A phenylalanine on a short helix stands out in this site, where oily side chains mingle with lysines beside an accessible strand. The target is MAK31, a subunit of the N-terminal acetyltransferase C complex from Kluyveromyces, and the binder is a nanobody.

Target sequence: MNNLSSVKLHDLLGQALYVTLSETRSLTGKLIAIDCKANLLLDEVVENNEGHVRRMGLVSVPFAAVSSVKIKKELVSQIQAMKASIHSQYG

Starting nanobody: QVQLVESGGGLVQAGGSLKVSCAASGRTFGIPLMAWFRQAPGKEREFVSGIGYDGETYYADSVKGRFTISRDNTKNTVSLQMDSLKPEDTAVYYCAALQLQEDSPDSYIFHPYWGQGTQVTVSS

In silico complex, binder last:
């Protein structure tokens, strides 16, 4: 079973994400939406740009601008456990 | 680590149909999302359609009802059937894959990969 393929971007709604835009620029923020153009809407954003930190609030990140999105393994485990529990509850 | 190769682009008259396809190779484990984007000259790359590993589909408003995305998880391919084509659909169509992989002992990371693009031209 390929459990990593079942983790969807929409499963990350409400969670803090670490988003890399370039080698020197990253954002940490809470994913509150993914729009119909595949933009990631992040709230409570803190930007790190070459070590300089600033608060940006609400930011829309185009998917094409993303170099990577980092998430904790604990979050993936919680998503997988929830999906397994739903199937077990009805099976 | 993932290579994406598009095919099927070409020239077609308005009202016609065309199918573009994309094959993923290399380390193709853990790809929850495959998608199509397009870029017309002088415009930003824009989302067209996406499909998840479990078959859930997503479409931009401008293509809903005309385009159909499909995915074969055994072959790691994604296809986009484009019907009722308009000159405004003229663009380079890029395949994208979002791979989830291990980053560190306590984290996973999503990496997007992009293909080289295939030209679709719709003449009036």
């Amino acid at each position: 079973m390929n459990n990593l393929s079942s983790v969807k971007l929409h499963d990350l709604l409400g969670q803090a994400l670490y988003v890399t835009l370039s080698e020197t620029r990253s954002l940490t923020g809470k994913l509150i939406a993914i729009d119909c153009k595949a933009n990631l809407l992040l709230d409570e954003v803190v930007e790190n740009n070459e070590g300089h930190v600033r608060r940006m609030g609400l930011v829309s990140v185009p998917f094409a601008a993303v170099s990577s999105v980092k998430i904790k393994k604990e979050l993936v485990s919680q998503i997988q456990a929830m999906k397994a529990s739903i199937h077990s509850q009805y099976g | 680590q993932v290579q994406l190769v598009e095919s099927g682009g070409g020239l077609v008259q308005a009202g016609g149909s065309l199918k573009v396809s994309c094959a993923a190779s290399g380390r193709t484990f853990g790809i929850p999302l495959m998608a199509w984007f397009r870029q017309a000259p002088g415009k930003e790359r824009e989302f067209v359609s996406g499909i998840g590993y479990d078959g859930e589909t997503y479409y931009a408003d401008s293509v809903k009802g005309r385009f159909t995305i499909s995915r074969d998880n055994t072959k790691n391919t994604v296809s986009l059937q484009m019907d009722s084509l308009k000159p405004e659909d003229t663009a380079v169509y890029y395949c994208a894959a979002l791979q989830l992989q291990e980053d560190s002992p306590d984290s996973y990371i999503f990496h997007p990969y992009w293909g080289q693009g295939t030209q679709v031209t719709v003449s009036s």

All structures and binding outcomes here are computed, and none is measured. Numbering runs sequentially along each chain, without an antibody scheme, making that target phenylalanine F63. Each mutant is built from and compared with the incumbent, the best design so far.

## Mutant 1: I31S

Problem: Binder I31, in the CDR1 loop, hydrogen-bonds through its backbone to target S5. Is the target predicted to be bound less tightly after I31S?

Solution: Yes, far less tightly, so the incumbent stays. Serine only grazes S5, while binder P32, Y58 and L100 lose contact with target S5, H10 and V7, respectively. Isoleucine's bulk may hold the loop in position.

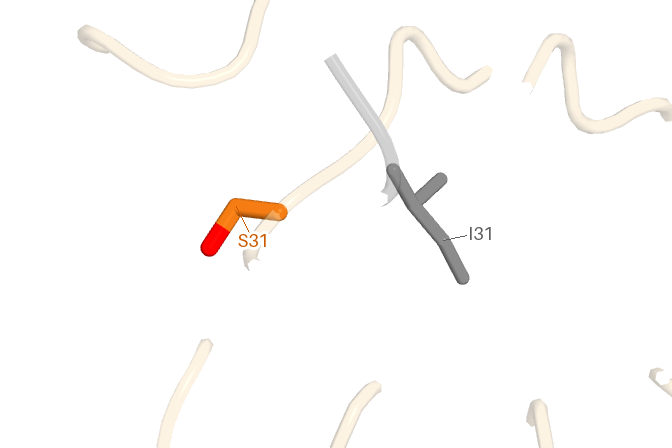
I31S, with the old binder laid onto the new pose, the old side chain gray and the new orange; target residues, blue in other close-ups, are too distant to draw. Only one of the repeated predictions is pictured each time, with dashes for its possible hydrogen bonds; a bond that most other predictions lack is treated as absent in the text.

## Mutant 2: F110L

Problem: Binder F110, in CDR3, nestles among target L9, L12, V69 and I71, sharing a backbone hydrogen bond with V69. Does F110L tend to improve or spoil predicted binding?

Solution: It seems to do neither, and F110 stays. Leucine keeps the backbone bond and the I71 contact but loses the other packing. Its oily side chain apparently fills enough of this patch.

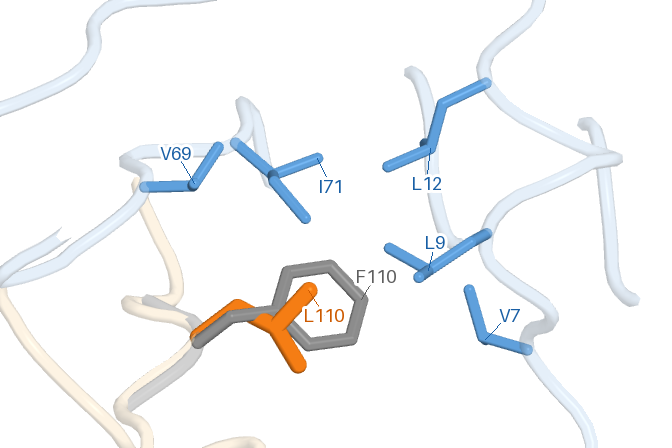
F110L with target V7, L9, L12, V69 and I71.

## Mutant 3: Q101R

Problem: Binder Q101, in CDR3, has no lasting contact with the target. With Q101R, does the modelled binder become less sticky?

Solution: No, it is predicted to be stickier, and Q101R is carried forward. Arginine adds positive charge but finds no consistent partner either, so the contacts do not explain the gain.

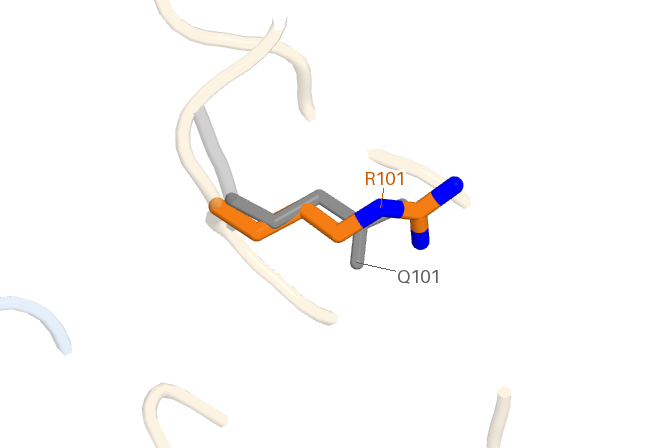
Q101R, with no target residue near enough to draw.

## Mutant 4: D103Q

Problem: Binder D103, in CDR3, forms a salt bridge with target K70. Should we expect looser binding after D103Q?

Solution: No, predicted binding is about equally tight, and D103 stays. Neutral glutamine gives up the bridge and merely brushes K70. The charge pair may be worth little because water competes for both partners.

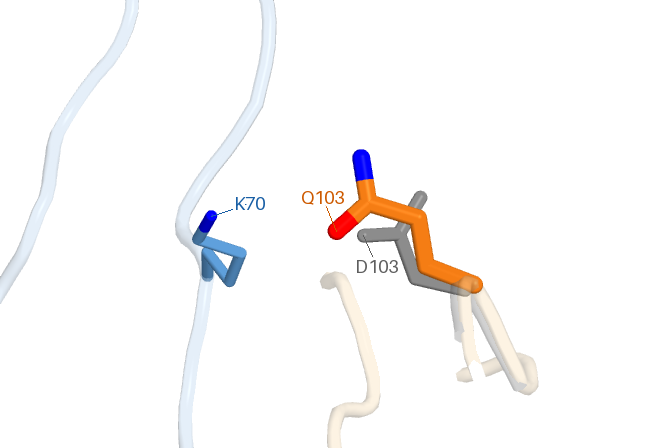
D103Q with target K70.

## Mutant 5: F110V

Problem: Binder F110 lies against target L9, L12, V69 and I71. Does F110V improve or spoil computed binding?

Solution: It spoils it badly, and the incumbent stays. Valine keeps the backbone bond and packing with V69 but loses L9, L12 and I71. It is probably too short to span the patch.

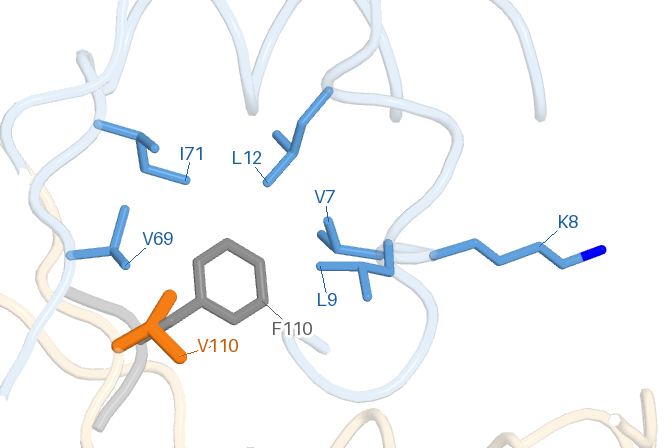
F110V with target V7, K8, L9, L12, V69 and I71.

## Mutant 6: F110I

Problem: F110I replaces the binder's ring on that same oily patch with isoleucine. Is the binder predicted to become less sticky?

Solution: Yes, less sticky, so F110 stays. Isoleucine retains only the backbone bond and packing with target V69. Since equally sized leucine is tolerated, shape seems to matter: branching next to the backbone, as in isoleucine and valine, may fit poorly.

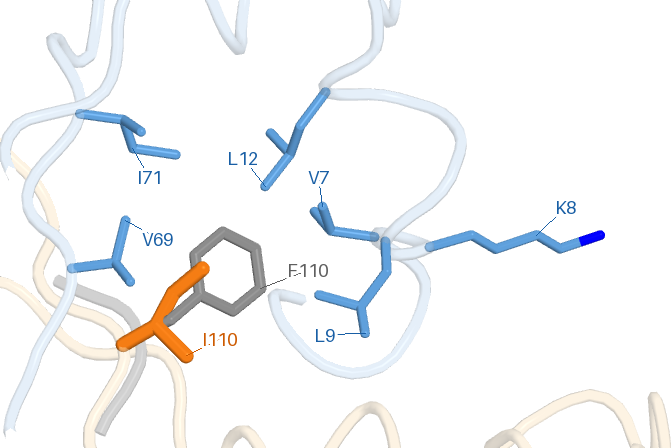
F110I with target V7, K8, L9, L12, V69 and I71.

## Mutant 7: L98F

Problem: Binder L98, in CDR3, touches target L9 and F63. Will modelled binding be less tight after L98F?

Solution: Yes, much less tight, and L98 stays. The new ring meets F63 but misses L9. Binder F110 also loses L9, and binder P112 loses F63, suggesting that the extra bulk displaces neighbours in a snug cluster.

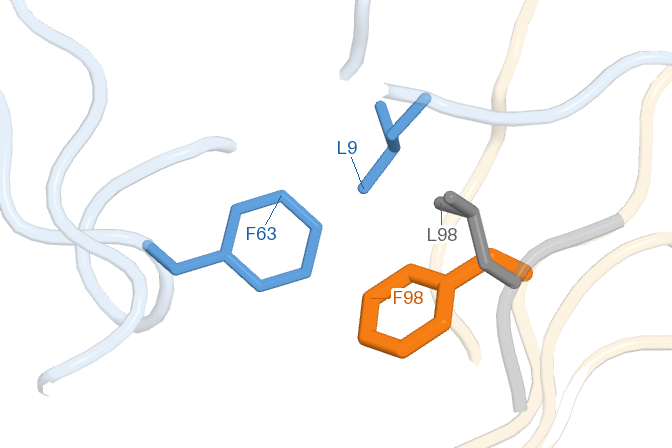
L98F with target L9 and F63.

## Mutant 8: P105D

Problem: The backbone of binder P105, in CDR3, hydrogen-bonds to target K73. Does P105D tend to help or harm predicted binding?

Solution: Seemingly neither, so the incumbent stands. Aspartate keeps the bond without gaining a salt bridge. A backbone contact plausibly survives because it needs no particular side chain.

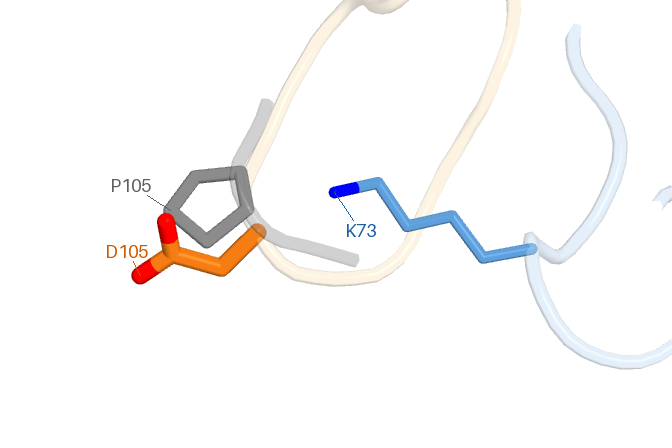
P105D with target K73.

## Mutant 9: L100Y

Problem: Binder L100, in CDR3, rests against target L4 and V7. With L100Y, is the binder expected to become less sticky?

Solution: Yes, less sticky, and L100 stays. Tyrosine touches L4 and hydrogen-bonds to its backbone but loses V7, while binder F110 loses its packing against target L9, L12 and V69. The new bond probably cannot repay that disruption.

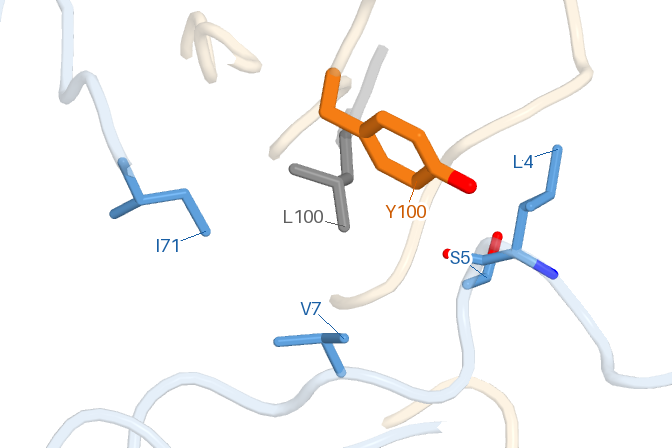
L100Y with target L4, S5, V7 and I71.

## Mutant 10: E102R

Problem: Binder E102, in CDR3, lies against target K73 and forms a salt bridge with it. Is the target predicted to be held less tightly after E102R?

Solution: No, more tightly, and E102R joins Q101R in the incumbent. Arginine has no persistent target contact, and binder S104 and P105 lose their backbone bonds to K73. The bridge appears dispensable, but these losses leave the improvement unexplained.

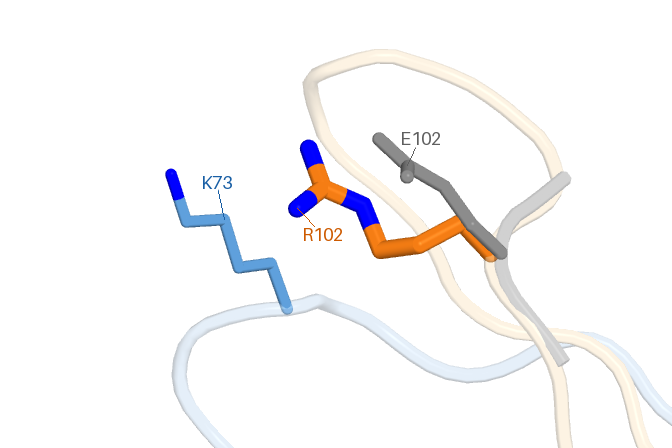
E102R with target K73.

## Mutant 11: P105I

Problem: Binder P105 now only skims target K73. Does P105I improve or spoil modelled binding?

Solution: It seems to do neither, and P105 stays. Isoleucine makes similarly faint contact, while binder D54 loses its salt bridge to target K8. With aspartate also tolerated, this side chain probably contributes little.

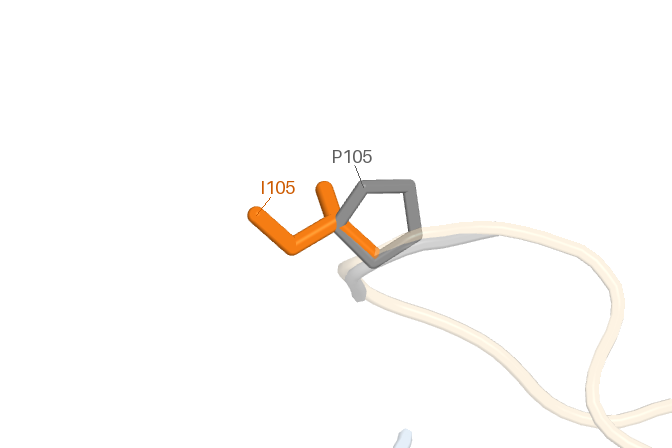
P105I, with no target residue near enough to draw.

## Mutant 12: I109V

Problem: Binder I109, in CDR3, sits against target V69 and K70. With I109V, does predicted stickiness fall?

Solution: No, it is about equal, and I109 stays. The shorter valine only lightly meets target S68, V69 and K70, suggesting that close packing here is of minor value.

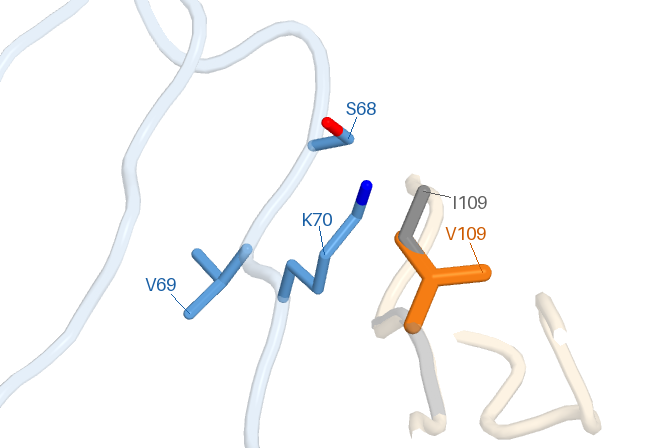
I109V with target S68, V69 and K70.

## Mutant 13: F110I

Problem: In the present incumbent, binder F110 contacts target V7, K8, L9, L12, V69 and I71. Will computed binding be less tight after F110I on this background?

Solution: Yes, less tight, so F110 stays. The backbone bond to V69 survives, but the side chain's packing disappears. The repeated loss supports a shape mismatch that E102R does not rescue.

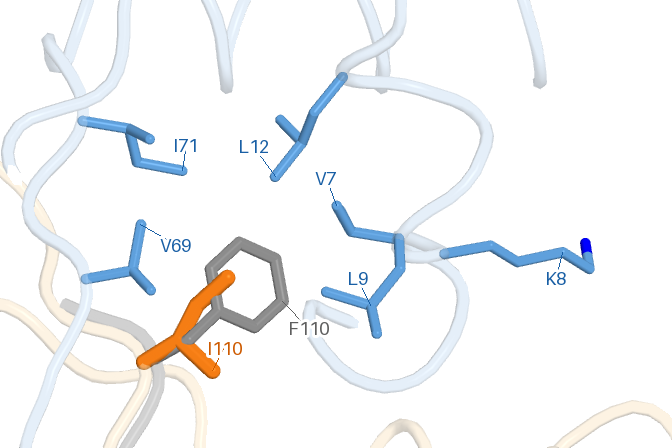
F110I beside target V7, K8, L9, L12, V69 and I71.

## Mutant 14: Y58L

Problem: Binder Y58, in CDR2, leans on target H10. Does Y58L tend to improve or spoil predicted binding?

Solution: Apparently neither, and Y58 stays. Leucine has no regular target partner, so the contact between the rings seems to add little.

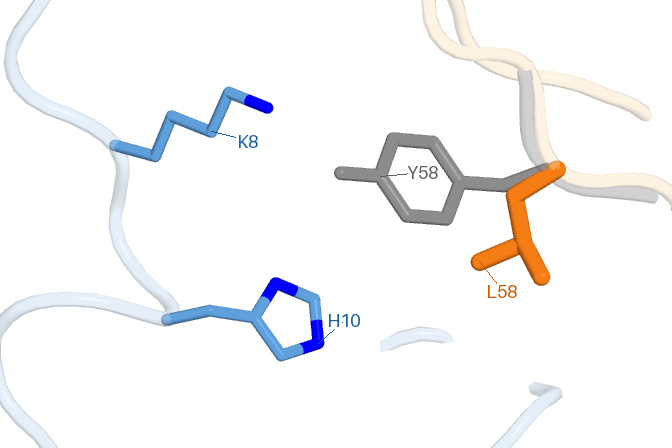
Y58L with target K8 and H10.

## Mutant 15: S107D

Problem: Binder S107, in CDR3, touches target K70. With S107D, does the modelled binder become less sticky?

Solution: No, it is predicted to be about as sticky, and S107 stays. Aspartate still touches K70 but forms no salt bridge, which may be why the added charge brings no clear benefit.

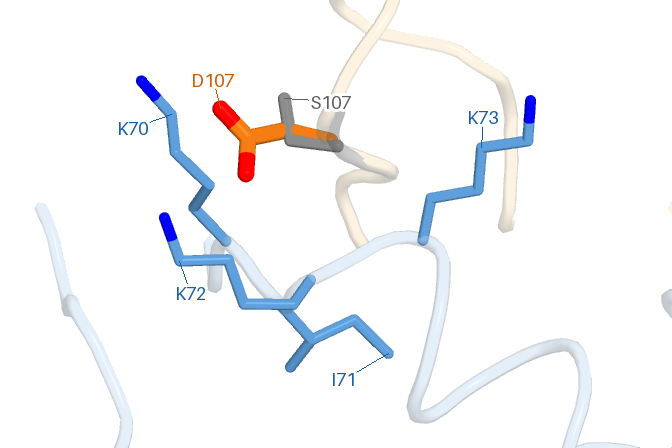
S107D with target K70, I71, K72 and K73.

## Mutant 16: E56D

Problem: Binder E56, in CDR2, makes a salt bridge with target K8. Is binding expected to loosen after E56D?

Solution: No, the prediction is about equally tight, and E56 stays. Aspartate keeps the bridge and lies against K8, whose flexible side chain can probably reach either acid.

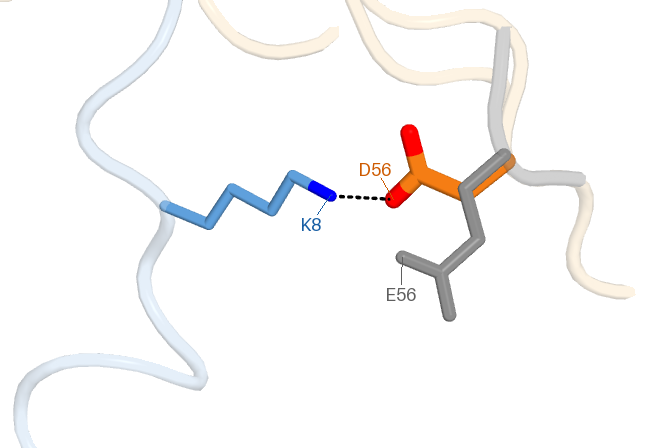
E56D with target K8.

## What the target wants

The best design carries Q101R and E102R. Its predicted binding is far better than the starting nanobody's, and its interface is modelled with confidence.

Final nanobody: QVQLVESGGGLVQAGGSLKVSCAASGRTFGIPLMAWFRQAPGKEREFVSGIGYDGETYYADSVKGRFTISRDNTKNTVSLQMDSLKPEDTAVYYCAALQLRRDSPDSYIFHPYWGQGTQVTVSS

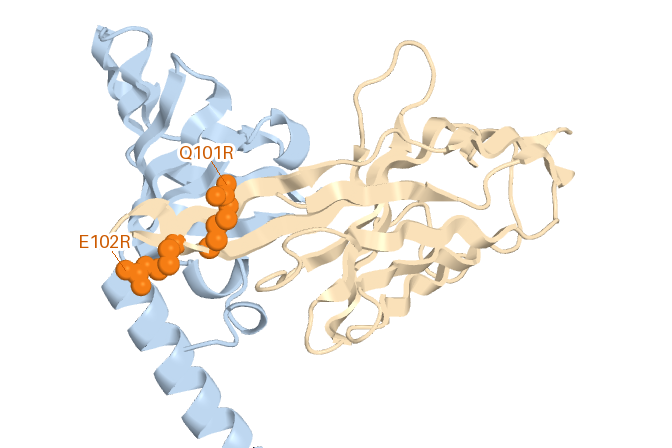
The final complex, with the target pale blue, the binder pale orange and the Q101R and E102R side chains as orange spheres.

The predictions favor a closely fitted oily core. Binder F110 covers the patch around target L9, L12, V69 and I71, and leucine is the only tested replacement that holds up. Binder L98 meets target L9 and F63, while binder L100 meets target L4 and V7. Isoleucine is preferred to serine at binder position 31.

Around this core, the backbones of binder D106, Y108 and F110 pair with those of target K73, I71 and V69, and binder F37, P112 and W114 surround target F63. Of these binder positions, only 110 is tested.

The predictions also favor arginine at binder positions 101 and 102, for reasons the contacts do not reveal. Binder positions 56, 58, 103, 105, 107 and 109 tolerate the substitutions tried, without clear gain. The modelled binder fares best when it avoids valine or isoleucine at 110, bulky aromatic rings at 98 and 100, and serine at 31.